A tryptophan in one of the target's helices is the landmark of this binding site, with a hydrophobic stretch of loop and strand nearby. The target is a TIR domain-containing protein from Thermosporothrix, and the binder is a 66-residue minibinder with four helices.

Target: MTKTATKGIPISCYFASVDQPLHDELKKHMSALQLLGVIDSWNEYRIDTGACWRQAIYQCYESPCIILLLLSADFLAMDYLQYGRLPEVLGKQDTRHVTKACVIPVLLRPIVWEEVANGYALLPENKQPVIDWPDRDHAFVAIVRSIKAVASALLMEQWQEESQSLLEKKQFKVIFPRFGRVGKFRMG

Starting binder: DEARELFDEFSKMSFEEREKAIEEYAKENGSEEVLFIIQALNLFLITSDNDDEALRRFEEFIKKLQ

Computed backbone of the complex, before any changes:
């Protein structure tokens, strides 16, 4: 049983292949979150090869996941071609009551985002595309901090759900472990 | 004070070290109460911006359980 294992949030990142360089910069900034345990994995999907982020939403049932959409005109053009219609407003409805996926759109390059991402927690929070920042490193730092906040909230929610029966015991006794010099736990 | 001592020991560890220690404790048929406390501390260390915030959250958590 892996009931004691704590796993960070898996991330599935969707982007147009032309945006691979900007994706790679973001991925480098995200690496610290994996080392800290906030993020479990980083999976990249290029939408011009047929990957469908809408279908991935329905595959996230038992544990929360984050789906990043790296928005650009190329992304929207490919998403339209896959759907055969204008891009839907991404933020009209949260899919959380059907799945545990959390969709986060990220503005890499300028688009008319008000029509496609209104209602989502669009990143960066100031709504400036990454390439329009004076320094892209600062844009990615801001994005990473926002993603960490979302992932942390999801981890807390998952822990609370898994811990509910124990927390309902009002006579819960706080007991601390004993530690040795090497930091290995001992039973108290 | 026991909470502070536990925090100090845990915060010295990397994420992987903490996960391994928790797994080892659980395998030794450790206390469900202790396991819950160390899992909570691990989560606060993961989800906080810095150690000071993690400590504050952990101490508040312990206080509410007592």
């Amino acid at each position: 049983m892996t009931k004691t294992a704590t796993k960070g949030i898996p991330i599935s990142c969707y982007f147009a292949s032309v945006d691979q360089p900007l994706h790679d910069e973001l991925k480098k900034h995200m690496s610290a979150l994996q080392l800290l345990g906030v993020i479990d994995s980083w999976n990249e999907y290029r939408i011009d090869t047929g990957a469908c982020w809408r279908q991935a939403i329905y595959q996230c049932y038992e544990s929360p996941c984050i789906i990043l959409l790296l928005l650009s005109a190329d992304f929207l053009a490919m998403d339209y071609l896959q759907y055969g219609r204008l891009p839907e407003v991404l933020g009209k409805q949260d899919t959380r009551h059907v799945t545990k996926a959390c969709v986060i759109p990220v503005l890499l390059r300028p688009i008319v985002w008000e029509e496609v991402a209104n209602g989502y927690a669009l990143l960066p929070e100031n709504k400036q595309p990454v390439i329009d920042w004076p320094d892209r490193d600062h844009a990615f730092v801001a994005i990473v901090r926002s993603i960490k906040a979302v992932a942390s909230a999801l981890l807390m929610e998952q822990w609370q759900e898994e811990s509910q029966s124990l927390l309902e015991k009002k006579q819960f006794k706080v007991i601390f472990p004993r530690f040795g010099r090497v930091g290995k736990f001992r039973m108290g | 004070d026991e909470a502070r001592e536990l925090f100090d020991e845990f915060s010295k560890m990397s994420f992987e070290e903490r996960e391994k220690a928790i797994e080892e404790y659980a395998k030794e048929n450790g206390s469900e109460e202790v396991l819950f406390i160390i899992q909570a501390l691990n989560l606060f260390l993961i989800t906080s911006d810095n150690d000071d915030e993690a400590l504050r959250r952990f101490e508040e958590f312990i206080k509410k359980l007592q």

All structures and binding outcomes here are computer predictions, not laboratory measurements. Each mutant is built on, and compared with, the best design so far, called the reference. Changed residues always belong to the binder, and the partners they contact belong to the target.

## Leu6 and Phe36

Q: What do L6R, R18K, L35Y and F36L do? Leu6 rests on the target's Phe176, Pro177 and Phe179, and Phe36 on Trp159, Ser163, Leu166, Leu167 and Phe172. Arg18 grazes Leu36, while Leu35 has no regular partner.

A: Together they are predicted to be very harmful, and the binder cannot be placed reliably. Arginine's charge probably suits Leu6's greasy surroundings poorly, though no change is tested alone.

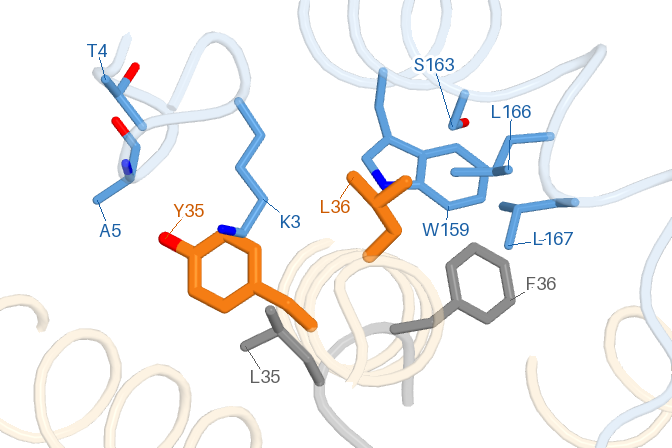
F36L and L35Y near the target's Thr4, Trp159 and Leu166, with old side chains gray, new ones orange and target residues blue. These views use one predicted model apiece and draw its polar contacts as dashes; the description keeps to bonds found in a majority of the models.

## Thr47 and Phe61

Q: How about E33F, N42A, T47H and F61Y? Glu33 lies against the target's Phe172 and Ile175, Thr47 against Ser152 and Leu155, and Phe61 against Trp159. Asn42 brushes Thr6.

A: The prediction is very harmful, with no trustworthy binding arrangement. Histidine may be too bulky beside the target's helix, or tyrosine's hydroxyl may be awkward to bury.

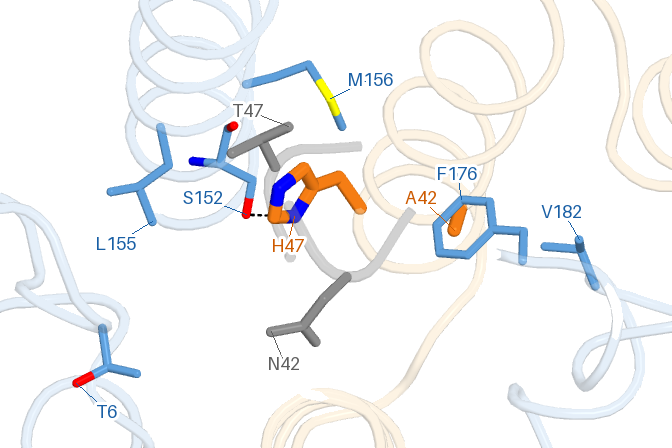
T47H and N42A with the target's Thr6, Ser152 and Leu155.

## Leu43 and Leu65

Q: Can the binder take E9Q, R18V, L43V and L65A? Leu43 covers the target's Leu155, Met156 and Trp159, and Leu65 meets Phe172 and Val174. Glu9 leans on Phe179, and Arg18 skims Leu36.

A: This mutant is predicted to be severely harmful, and its position on the target is uncertain. Shortening both leucines plausibly leaves gaps at separate hydrophobic patches.

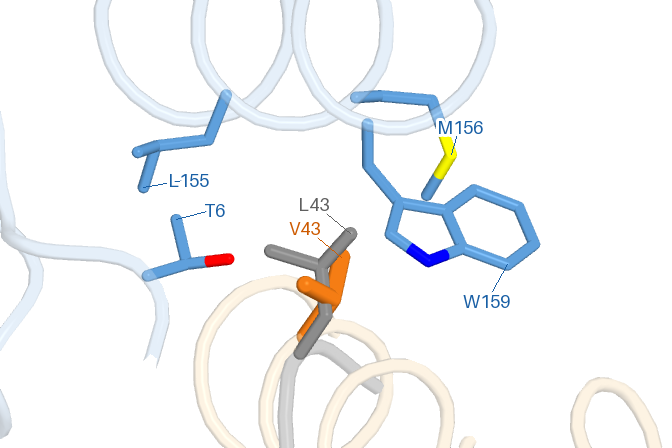
L43V beside the target's Leu155, Met156 and Trp159.

## A set of phenylalanines

Q: What follows from E9K, F10V, F44Y and F58M? Glu9 and Phe10 both meet the target's Phe179, and Phe10 also reaches Phe185. Phe44 and Phe58 only graze Met156 and Phe176, respectively.

A: A very harmful result is predicted, without a dependable model of the complex. Valine may be too small to replace Phe10 between the target's rings, and the binder's own core could also suffer.

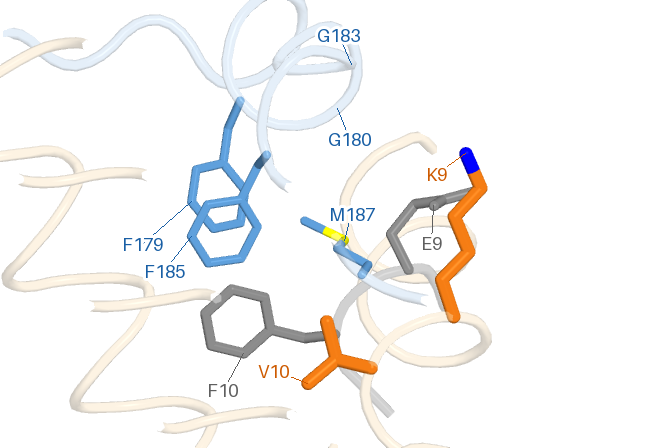
E9K and F10V near the target's Phe179 and Phe185.

## Around the tryptophan

Q: What happens with E2N, V34L, A40V and F61E? Ala40 and Phe61 sit against the target's Trp159, Val34 against Ile175 and Pro177, and Glu2 against Phe176.

A: The combination is predicted to be harmful. Asn2 and Val40 keep their partners, but Leu34 only brushes Ile175 and Glu61 hardly reaches Trp159. The binder's Leu6, Phe10 and Tyr25 lose Pro177, Phe179 and Met187, respectively, although its Ile46 gains Thr6. Weaker hydrophobic packing is the likely cost.

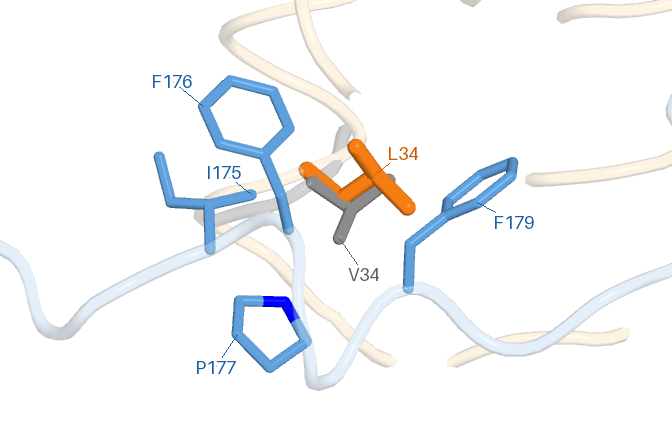
V34L beside the target's Ile175 and Pro177.

## Facing the N-terminal loop

Q: What about E19V and Q39N? Glu19 touches the target's Thr6 and hydrogen-bonds to its backbone. Gln39 has only glancing contact with Lys3, Thr4 and Trp159.

A: The pair is predicted to be helpful and becomes the reference. Val19 settles against Ala5, while Asn39 hydrogen-bonds to the backbone of Thr4 and Thr6. The binder's Glu32 also gains a salt bridge with Lys169. Asparagine's shorter side chain may position its amide better for the loop, but the changes share the credit.

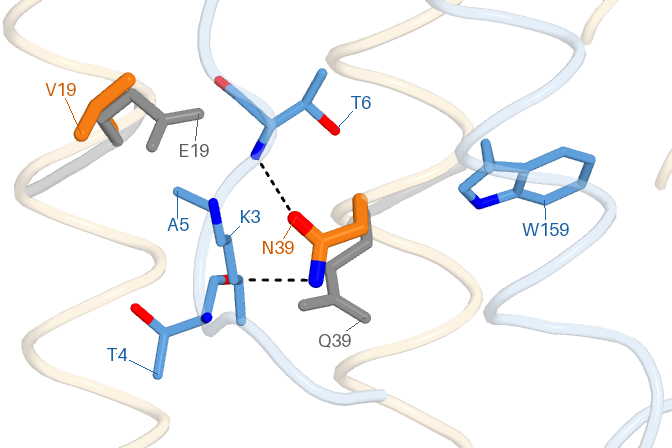
Q39N and E19V with the target's Thr4, Ala5 and Thr6.

## Trimming Ile46

Q: Does I46V matter? In the reference, Ile46 touches the target's Thr6 and Val38.

A: On its own, this change is predicted to be helpful, and it is carried forward. Val46 keeps Val38 and meets Gly37 in place of Thr6, while the binder's Glu32 leaves Leu166. Valine is branched like isoleucine but one carbon smaller, which may let it nestle closer to this loop.

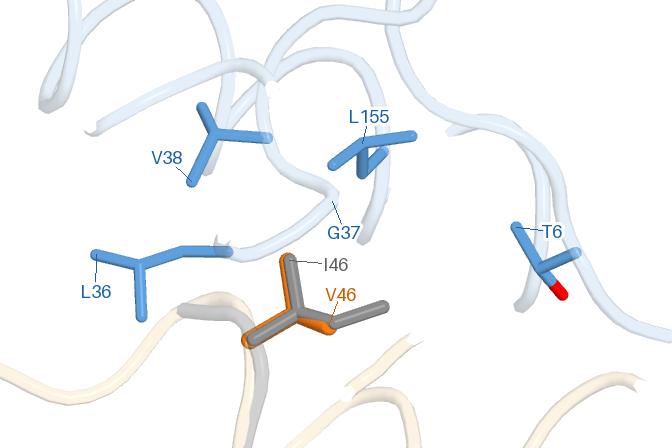
I46V near the target's Thr6, Gly37 and Val38.

## Rings and a threonine

Q: How do F15Y, F36A, T47V and R57L fare? Phe15 meets the target's Leu36 and Gly37, while Phe36 spans Met1, Trp159, Ser163, Leu166, Leu167 and Phe172. Thr47 touches Ser152 and Leu155, and Arg57 skims Met156.

A: Predicted to be helpful as a group, all four enter the reference. Tyr15 keeps its partners and adds a hydrogen bond to the Thr6 backbone. Val47, a nonpolar counterpart of threonine, adds Met156. Ala36 retains only Leu166 and Phe172, and Leu57 has no lasting contact.

Elsewhere, the binder's Phe44 gains Trp159 and Ile37 gains Val174, while Glu33 and Gln66 lose Ile175 and Val174. Removing the ring at 36 may let neighbors fit better, though its contribution is not isolated.

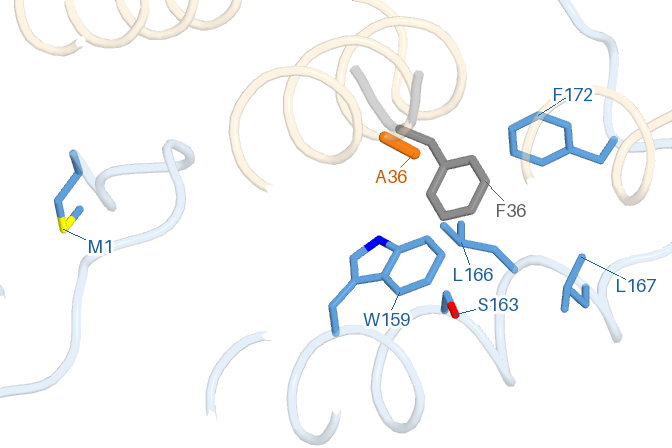
F36A among the target's Trp159, Leu166, Leu167 and Phe172.

## Proline in helix 3

Q: What comes of I37P, N39T, V47A and L65K? Ile37 touches the target's Val174 and Phe176, and Asn39 bonds to the Thr6 backbone. Val47 meets Ser152, Leu155 and Met156, while Leu65 meets Leu167, Phe172 and Val174.

A: The set is predicted to be very harmful. Pro37 loses Phe176, Thr39 trades its bond for contact with Ala5, and Ala47 loses Leu155. New hydrogen bonds appear, including from Lys65 to the backbone of Leu167 and Lys169, but they apparently cannot compensate. Proline probably distorts the helix, and lysine brings charge to a greasy patch.

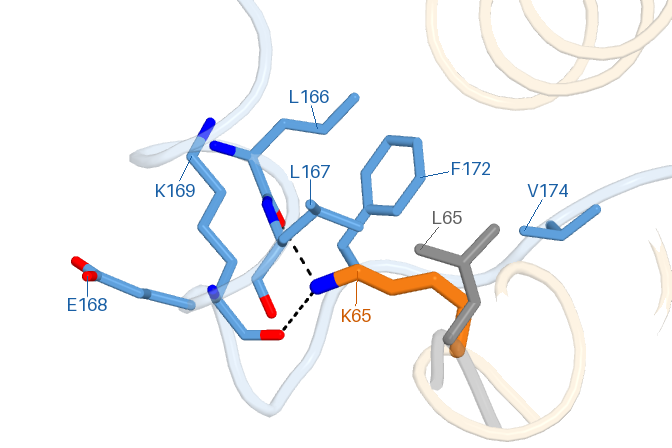
L65K with the target's Leu167, Lys169, Phe172 and Val174.

## Smaller at 34 and 58

Q: Is there an effect from V34A and F58L? Val34 contacts the target's Ile175, Pro177 and Met187, and Phe58 brushes Phe176.

A: They are predicted to be harmless, with no clear gain, so the reference stays. Ala34 still reaches Ile175 and Pro177, while Leu58 has no regular partner. The binder's Tyr25 gains Pro177, perhaps offsetting the smaller side chain, and Asn39 loses its bond to Thr6.

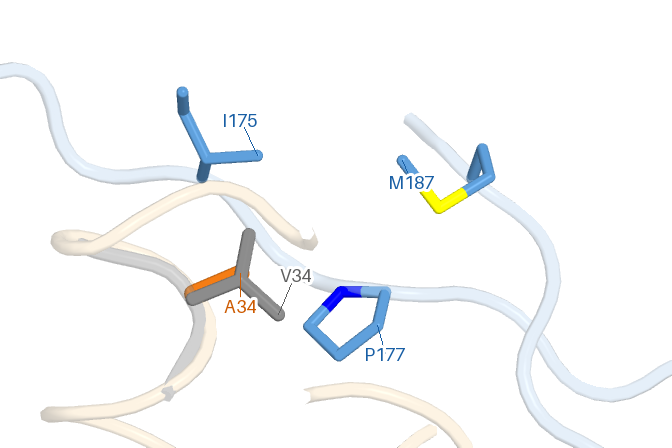
V34A with the target's Ile175, Pro177 and Met187.

## Aromatics at the edge

Q: What if E23Y and S48W add rings? Glu23 only skims the target's Lys3 and Ala5, and Ser48 skims Lys148.

A: Here the prediction is harmful. Tyr23 merely grazes Thr4, and Trp48 grazes Met156. The binder's Tyr25 loses Met187, Ile37 loses Phe176, and Leu65 swaps Val174 for Leu166. The rings seem to disturb the fit without finding pockets of their own.

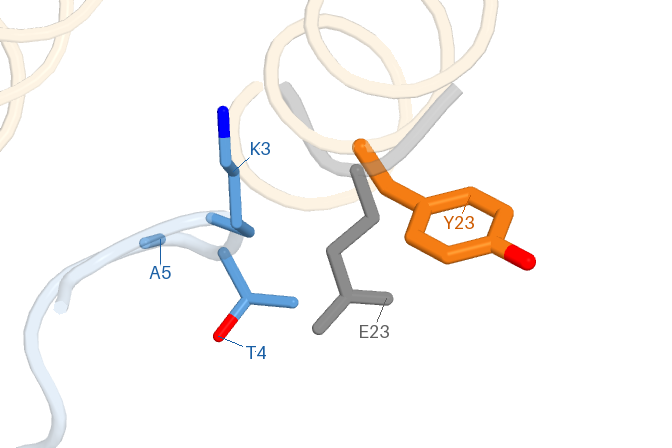
E23Y near the target's Lys3, Thr4 and Ala5.

## Leucines and a serine

Q: Where do V34L, A40L, N42S and I62L lead? Val34 meets the target's Ile175, Pro177 and Met187, Ala40 meets Trp159, and Ile62 meets Phe176. Asn42 lightly touches Thr6.

A: This mutant is predicted to be strongly harmful. Leu34 shifts to Phe176, Leu40 stays on Trp159, and Ser42 and Leu62 lack stable contacts. The binder's Leu6 and Ile38 lose Pro177, and Leu65 loses Val174. Both mutants with leucine at 34 and a larger residue at 40 fare poorly, suggesting crowding at one or both positions.

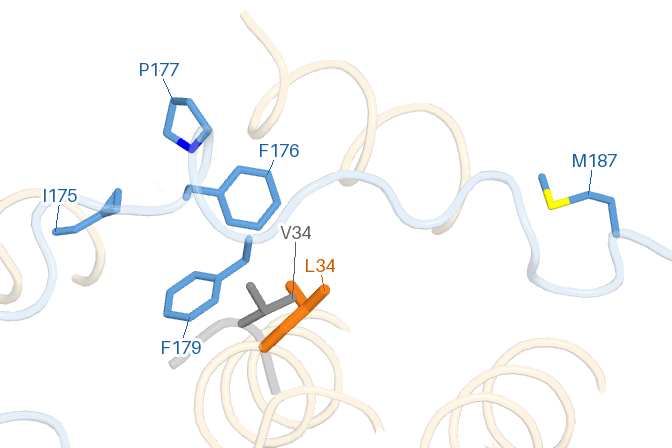
V34L near the target's Ile175, Phe176, Pro177 and Met187.

## Neighbors of Phe176

Q: How does the binder respond to E2F and I62K? Glu2 and Ile62 both lie against the target's Phe176.

A: The pair is predicted to be harmless but no better, and is not kept. Phe2 moves to Arg178, while Lys62 stays on Phe176, probably using its hydrocarbon stem. The binder's Phe58 gains Phe176 and Glu23 gains Thr4, which may balance the loss of its contacts from Tyr25 to Met187, Val34 to Ile175 and Ile38 to Pro177.

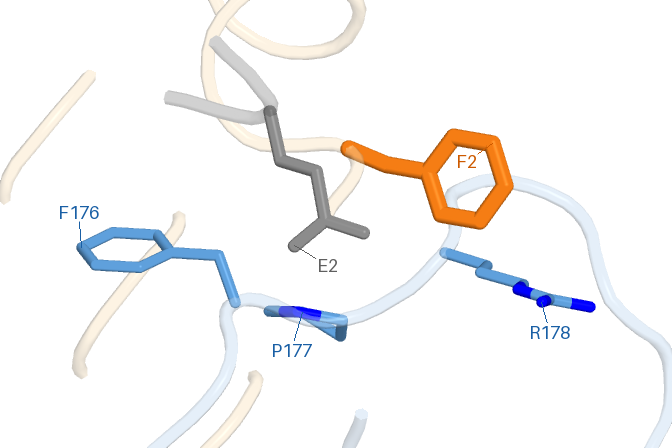
E2F beside the target's Phe176, Pro177 and Arg178.

## Serine at 19

Q: What does V19S do alone? Val19 rests against the target's Ala5.

A: It is predicted to be harmless, leaving the reference in place. Ser19 only brushes Ala5, and the binder's Asn39 loses its bond to Thr6. Neither interaction therefore seems essential.

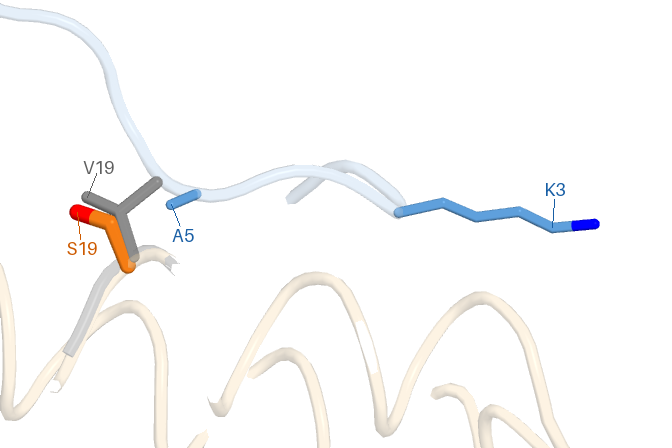
V19S near the target's Lys3 and Ala5.

## Phe10 and Leu43

Q: What is the effect of F10L, E24M, L35E and L43M? Phe10 touches the target's Phe179 and Phe185, and Leu43 touches Leu155, Met156 and Trp159. Glu24 grazes Lys184, and Leu35 has no consistent partner.

A: These changes are predicted to be harmful. Leu10 loses Phe179, Met43 loses Leu155, and the binder's Asn39 lets go of Thr6. Met24 finds no partner, and Glu35 just skims Lys3. As with valine at 10 and 43 earlier, the replacements may fill these hydrophobic spaces less well.

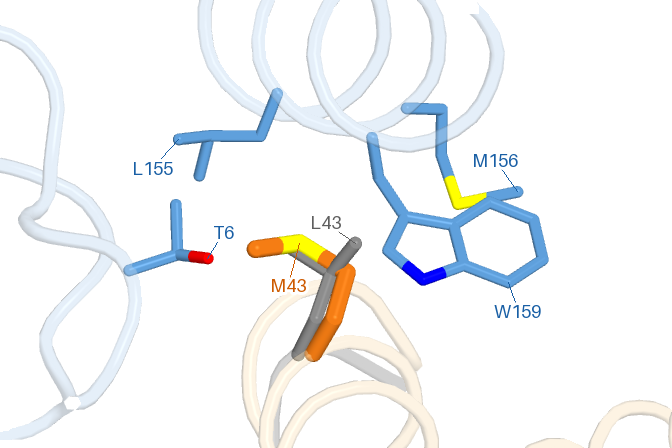
L43M with the target's Leu155, Met156 and Trp159.

## Branched side chains

Q: Do V34I and I37L alter the fit? Val34 meets the target's Ile175, Pro177 and Met187, while Ile37 meets Val174 and Phe176.

A: The prediction is harmless, with no advantage, and neither is retained. Ile34 gives up Ile175, and Leu37 gives up Val174. The binder's Tyr25 and Ile38 lose Met187 and Pro177, respectively. The contacts alone do not explain why these losses cost so little.

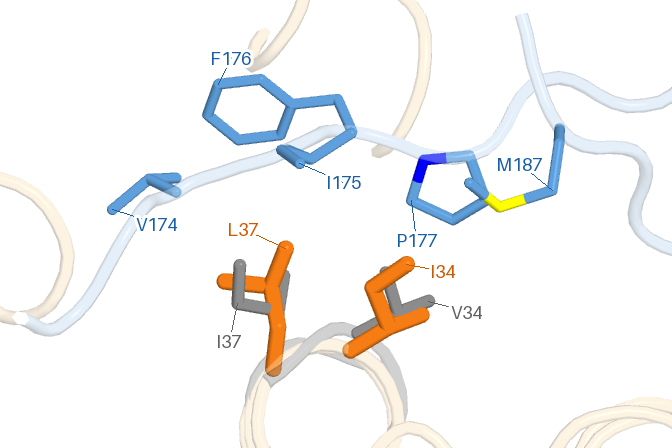
V34I and I37L along the target's Val174 to Pro177, with Met187 nearby.

## Glu9 and Lys64

Q: What do E9Y and K64T bring? Glu9 leans on the target's Phe179, and Lys64 brushes Leu167.

A: They are predicted to be harmless without improving on the reference, which stands. Tyr9 keeps Phe179 and hydrogen-bonds to the Gly183 backbone, while Thr64 still only brushes Leu167. The binder's Tyr25, Val34 and Ile37 lose Met187, Ile175 and Phe176, respectively, perhaps cancelling the gain.

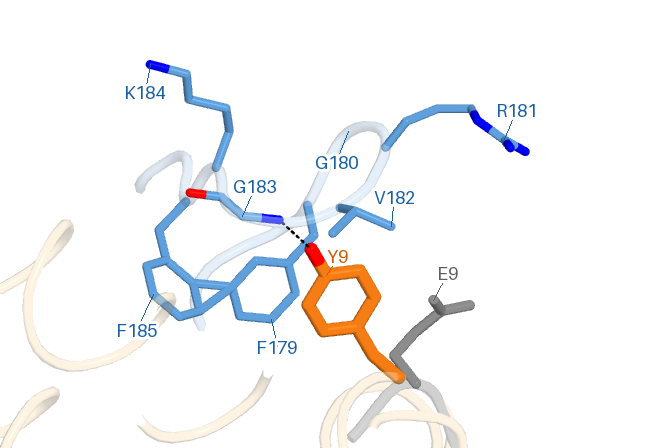
E9Y beside the target's Phe179 and Gly183.

## What this target wants

The best design carries F15Y, E19V, F36A, Q39N, I46V, T47V and R57L. It is predicted to be far better than the start, with a confidently modelled interface.

Final binder: DEARELFDEFSKMSYEERVKAIEEYAKENGSEEVLAIINALNLFLVVSDNDDEALRLFEEFIKKLQ

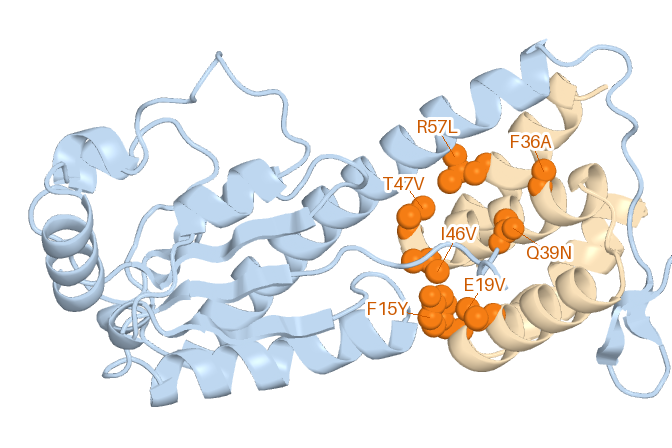
The final complex, with the target pale blue, the binder pale orange and side chains that differ from the start as orange spheres.

The predictions favor close hydrophobic packing around the target's Trp159, supplied by the binder's Ala40, Leu43, Phe44 and Phe61, with Val47 continuing along that helix. The target's stretch from Phe172 to Phe185 likewise suits nonpolar partners: the binder's Leu6, Phe10, Tyr25, Ile37, Ile38 and Leu65. Position 34 accepts alanine, valine or isoleucine, and alanine suffices at 36.

Valine over isoleucine at binder position 46 is the only predicted gain traced to a single change. Polar groups fit where they have partners: the binder's Tyr15 and Asn39 reach the Thr6 backbone, while its Glu32 and Asp49 pair with Lys169 and Lys148.

The predictions lean against charge at binder positions 6, 61 and 65, proline in helix 3, replacing Phe10 or Leu43, leucine at 34 with extra bulk at 40, and large rings at 23 and 48. These warnings come from combined changes, so each remains an inference.